The starting design was a 120-residue nanobody set against a metal-dependent phosphohydrolase from Ilyobacter, which it held mainly through its CDR2 and CDR3 loops. Every structure and outcome here was computed, and no affinity was measured.

Target sequence: MYINSNYREENRLTGLLSPSEIIGIFQKDYIENLGREKVKRYLLENLLMKLHAVDSSEALFHLKMVGEVSALLSRKYGFSEYKINKIEFFAKIHDLGKIGIPGKILNKPGKLTADEFEVVKEHTEIGYHLISKFGFSKMGENIIRYHHEKWNGKGYRGLVEREIPIEARIVSIADVYDALRMKRTYKEPFTHETAVEIIKEGRGEDFDPELVDIFLKCHQEIKVMYNTKFN

Starting nanobody: QGQLVESGGGLVQPGGSLRLSCADAGSYDSLYVTGWYRQAPGKERELVARIFRKGSTNYADFVKGRFTISRDNAKSTLYLQMNSLKPEDTAMYYCAKTVLEPDRGIQDYWGQGTRVTVSA

Residues are numbered sequentially along each chain, without an antibody numbering scheme. In CDR2, F52 lay against the target's T194, E197, I198 and E201, while R53 and K54 reached toward the acidic E205 and D206 nearby. In CDR3, D103 sat among the target's K98, H148 and Y156, I106 covered a largely hydrophobic patch around L180 and F190, and D108 faced the basic pair R184 and K187. Two framework residues, Y37 and W110, also leaned on the target's K187. Each mutant was made from the best design so far, called the parent, and compared with it.

The first mutant combined R53L and K54E. In the parent, R53 formed salt bridges with the target's E205 and D206, K54 formed another with E205, and both hydrogen-bonded to E201. The pair was predicted to impair binding severely, and the nanobody could no longer be placed reliably on the target. Removing two positive charges and adding a negative one probably made the loop a poor match for this acidic surface.

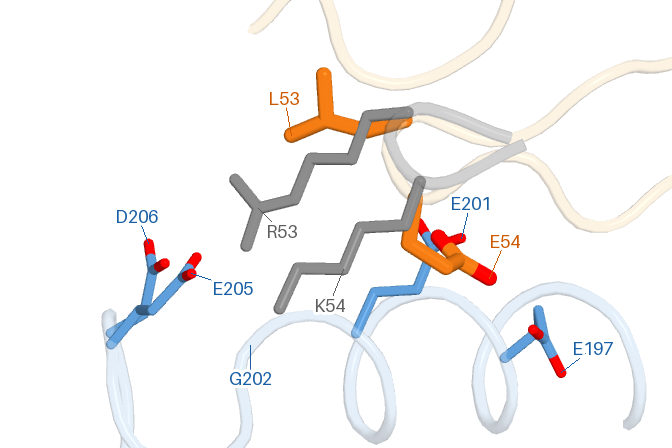
R53L and K54E are laid onto the parent's pose near target E201, E205 and D206, with old side chains in gray, new ones in orange and target residues in blue. The close-ups each come from a single predicted structure, whose polar contacts are dashed; the text counts only contacts that most of the models share.

Next came V33I and S56R. The binder's V33 had rested on target F190, and S56 had hydrogen-bonded to E197. Predicted binding stayed about the same. I33 extended its reach to the target's I198, and R56 made salt bridges with E197 and E201, but the binder's F52 lost its packing on those same glutamates. The gains and losses may have cancelled, and the parent was kept.

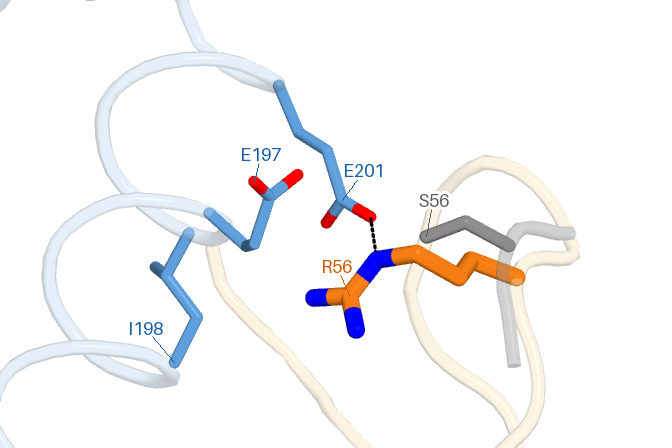
S56R is shown with target E197, I198 and E201.

R53Y and R104Y exchanged two arginines for tyrosines. R53 had paired with the target's E205 and D206, while R104 had touched L112 and hydrogen-bonded to the backbone of K108 and G110. This mutant was predicted to bind about as well as the parent and was set aside. Y53 lay against target E205, and Y104 against L112 and F117. Binder residues 53 and 54 both lost their salt bridges, so the contacts do not readily explain the even result.

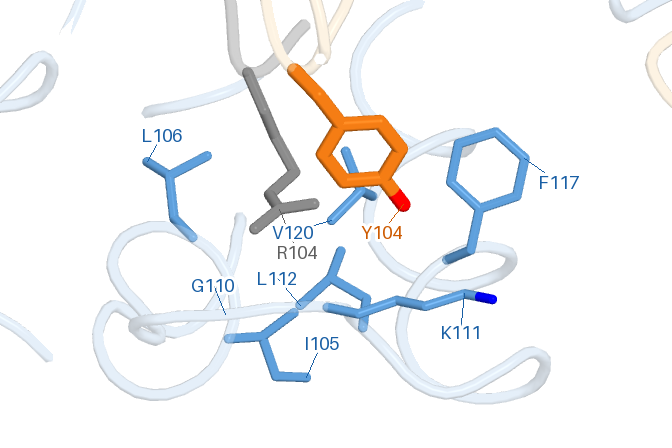
R104Y is shown among target G110, K111, L112 and F117.

Another mutant paired Y32R, at a CDR1 position with no lasting target contact, with D108R, which reversed the charge that had bridged to the target's R184 and K187. Little change in binding was predicted, and neither edit was kept. R108 gave up both salt bridges for a hydrogen bond to the backbone of target E188. R32 reached I198 and formed a salt bridge with D206, though close to the positive K150. A gain in one loop may have offset a loss in the other.

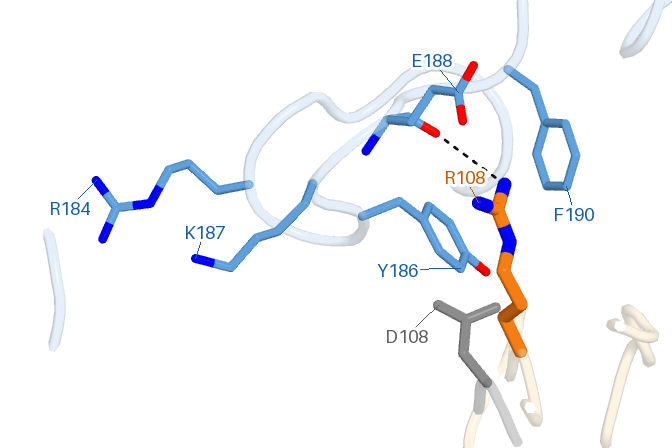
D108R is shown beside target R184, K187 and E188.

F52Y and I106N made two hydrophobic side chains more polar. F52 had covered the target helix from T194 to E201, and I106 had touched A179, L180, R184 and F190. Together they left predicted binding essentially unchanged, so the parent stayed. Y52 kept the ring's contacts and added a hydrogen bond to target T194, while N106 traded its packing for a hydrogen bond to the backbone of A179. The new polar contacts perhaps made up for the lost packing.

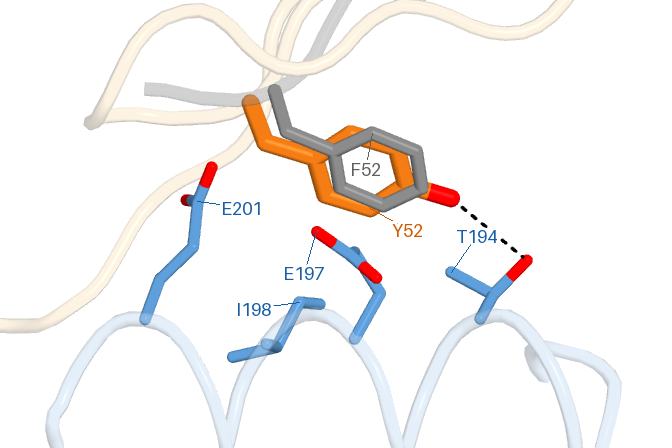
F52Y is shown against target T194, E197, I198 and E201.

K54H and S56K moved a positive charge along CDR2. K54 had contacted the target's E201 and bridged to E205, and S56 had hydrogen-bonded to E197. This combination was predicted to improve binding, and it became the parent. H54 kept the E201 contacts and hydrogen-bonded to E205, while K56 packed against E197 and formed a salt bridge with it, despite the target's K200 nearby. The binder's Y32 also gained contacts with V176 and D206. The new charge pair plausibly helped, although neither edit was tested alone.

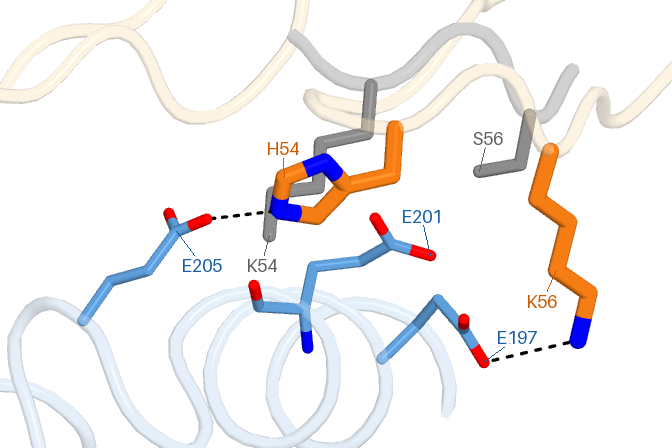
K54H and S56K are shown with target E197, E201 and E205.

On this parent, R53Y was combined with P102Y. R53 still bridged to the target's E205 and D206, and P102, in CDR3, rested on F117. The prediction was for sharply impaired binding, with no dependable pose to inspect. Lost salt bridges could have been responsible, as could putting a bulky ring where proline had constrained the loop.

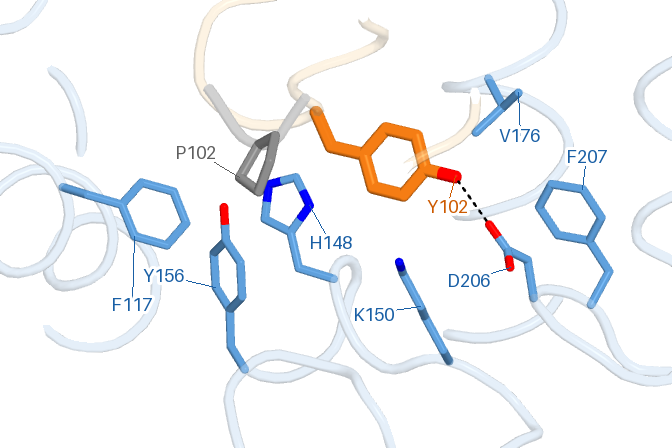
P102Y is shown near target F117, H148, Y156 and V176.

S30F and D108R followed. In the parent, S30 hydrogen-bonded to the target's K150 and D206, and D108 paired with R184 and K187. These edits were predicted to impair binding greatly. The nanobody shifted on the target, leaving F30 against D206 and R108 only grazing Y186 and F190. Since D108R had been tolerated alongside Y32R, the damage may have come from the bulk at position 30, or from losing polar anchors in two loops at once.

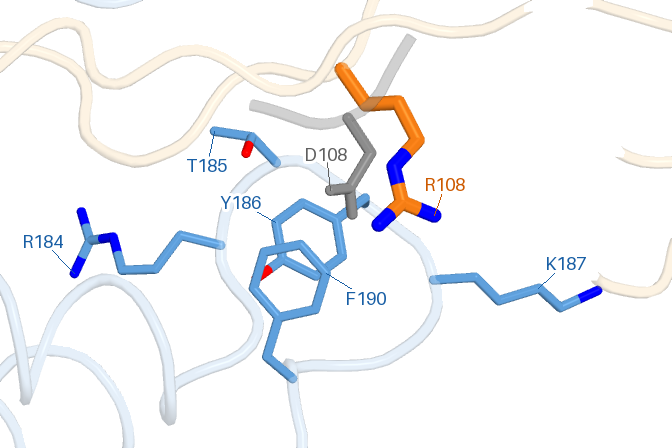
D108R is shown with target R184, Y186, K187 and F190.

R53Y was then made alone, replacing the arginine that paired with the target's E205 and D206. By itself it was predicted to impair binding severely, and no reliable pose emerged. This parent apparently depended on those salt bridges. The earlier mutant that tolerated Y53 still had a lysine at 54, which may have kept enough positive charge near the acidic patch, but it also differed at positions 56 and 104.

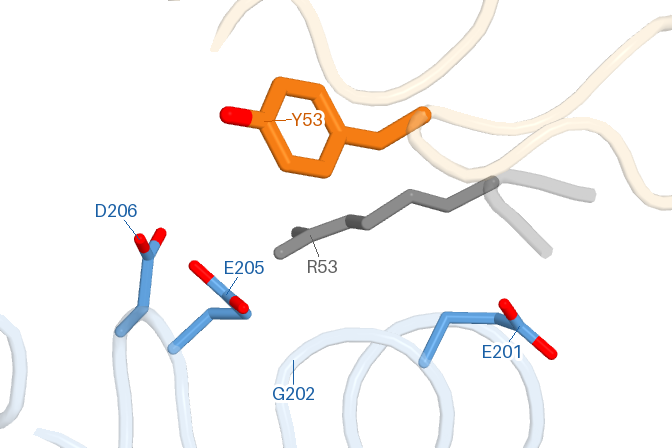
R53Y is shown near target E201, G202, E205 and D206.

In CDR3, T98D was paired with I106V. T98 had hydrogen-bonded to the target's K187 and touched F190, while I106 had lain against A179, L180 and R184. Binding was predicted to improve, and both edits were carried forward. D98 stayed on target F190 and formed salt bridges with R184 and K187, and the smaller V106 fitted against L180, R184 and F190. In CDR1, L31 gained contacts with the target's I198, D206 and F207 as Y32 lost its own. An extra carboxylate beside the basic pair is a likely explanation, though the valine's share cannot be separated out.

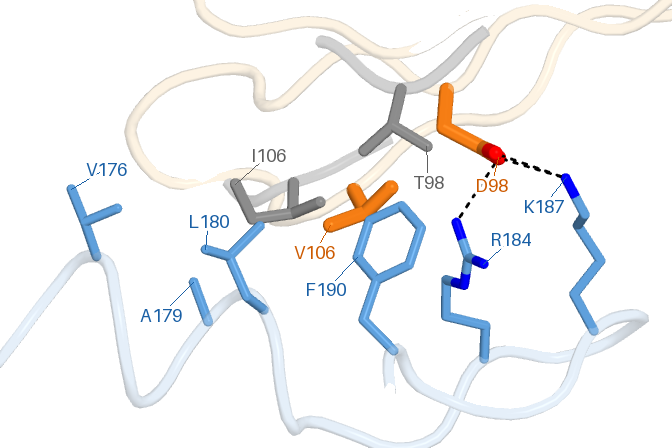
T98D and I106V are shown with target L180, R184, K187 and F190.

R53Y was tried on the updated parent, where R53 hydrogen-bonded to the target's E201 as well as bridging to E205 and D206. Predicted binding was again heavily impaired, and the complex had no trustworthy arrangement. The CDR3 changes did not appear to relieve the need for arginine, whose charge a neutral tyrosine cannot supply.

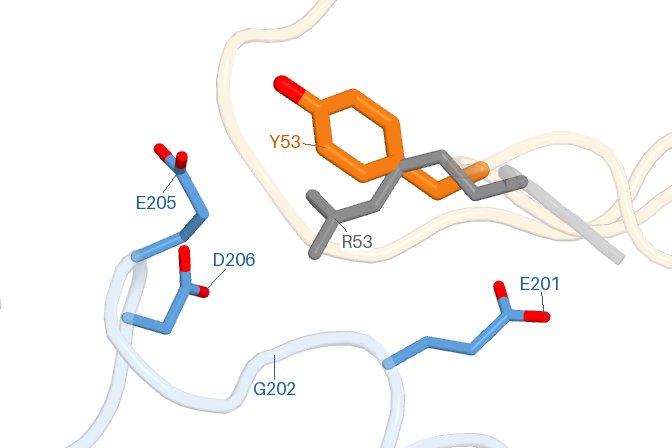
R53Y is shown beside target E201, E205 and D206.

S30G removed a side chain that by now only brushed the target's K150. The edit was predicted to improve binding and joined the parent. G30 made only glancing contact with target K150 and D206, so the contacts do not explain the gain. Glycine may have allowed CDR1 a more comfortable backbone shape.

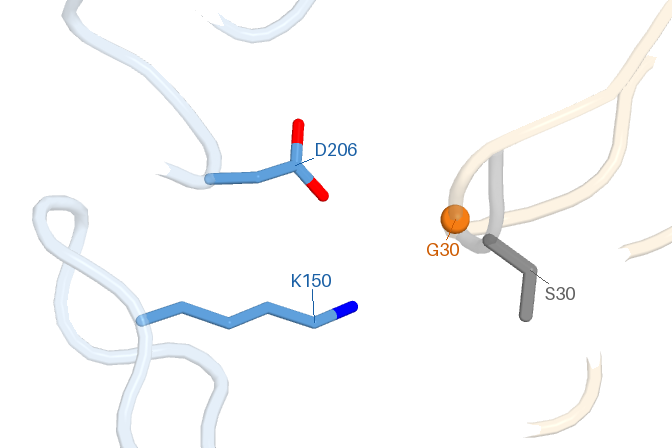
S30G is shown with target K150 and D206.

Next door, L31I changed the branching of a side chain nestled against the target's I198, D206 and F207. It made no real difference to predicted binding, and leucine was retained. I31 touched the same three residues, suggesting that this spot accepted either aliphatic shape.

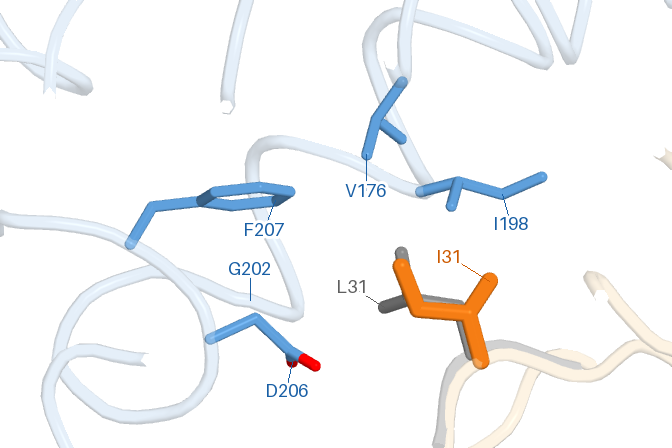
L31I is shown among target I198, D206 and F207.

R104Y and V106Q altered two CDR3 contacts. R104 had hydrogen-bonded to the backbone of the target's K108 and G110 and touched L112, and V106 had packed against L180, R184 and F190. The mutant was predicted to impair binding and was dropped. Y104 rested on target F117 without the backbone bonds, while Q106 only skimmed G110, K111, L112 and T185. Y104 and a polar residue at 106 had each been tolerated in other mutants, so loosening both sites together may have been the problem, or glutamine may simply have fitted poorly.

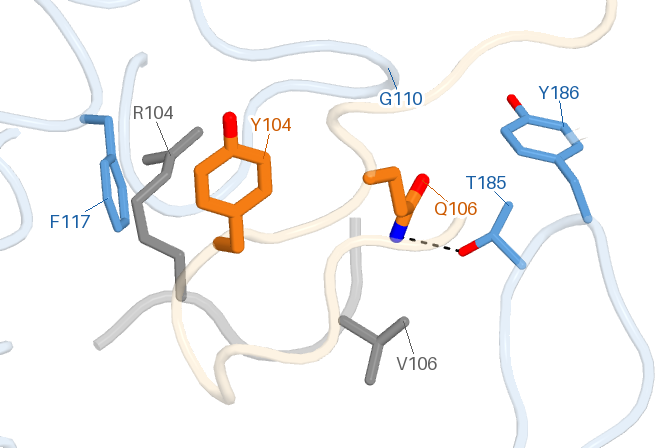
R104Y and V106Q are shown near target G110, F117, T185 and Y186, with the parent laid onto the mutant's pose.

The best design overall carried S30G, K54H, S56K, T98D and I106V. Together these edits were predicted to improve binding greatly over the start, and the interface was modelled with confidence.

Final nanobody: QGQLVESGGGLVQPGGSLRLSCADAGSYDGLYVTGWYRQAPGKERELVARIFRHGKTNYADFVKGRFTISRDNAKSTLYLQMNSLKPEDTAMYYCAKDVLEPDRGVQDYWGQGTRVTVSA

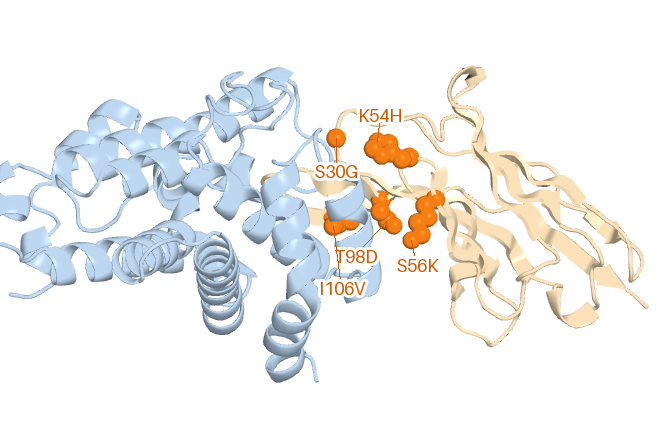
The whole final complex is shown with the target in pale blue, the binder in pale orange and the side chains that differ from the start as orange spheres.

For this target, the predictions favor a binder that matches two oppositely charged patches. Facing the target's acidic E197, E201, E205 and D206, they favor arginine at binder position 53, with histidine at 54 and lysine at 56 as a pair. Facing the basic R184 and K187, they favor aspartate at 98, adopted together with valine at 106, while the binder's Y37, D108 and W110 surround K187.

Between those patches, the best model used an aromatic ring at 52 on the target's T194 to E201 helix, leucine at 31 (isoleucine also served) against I198 and F207, and the compact V106 against L180 and F190. Glycine was preferred at 30. The binder's D103 made a polar network with target K98, H123, H148 and Y156, though it was never varied, and R104 held the backbone of a target loop.

The predictions argue most clearly against stripping positive charge from CDR2, especially by replacing R53 in designs carrying H54 and K56. They also disfavor a bulky residue at 30 combined with a charge reversal at 108, and giving up the backbone bonds at 104 together with the packing at 106. An edit tolerated in one design could be costly in another, so each deserves a fresh check when its neighbors change.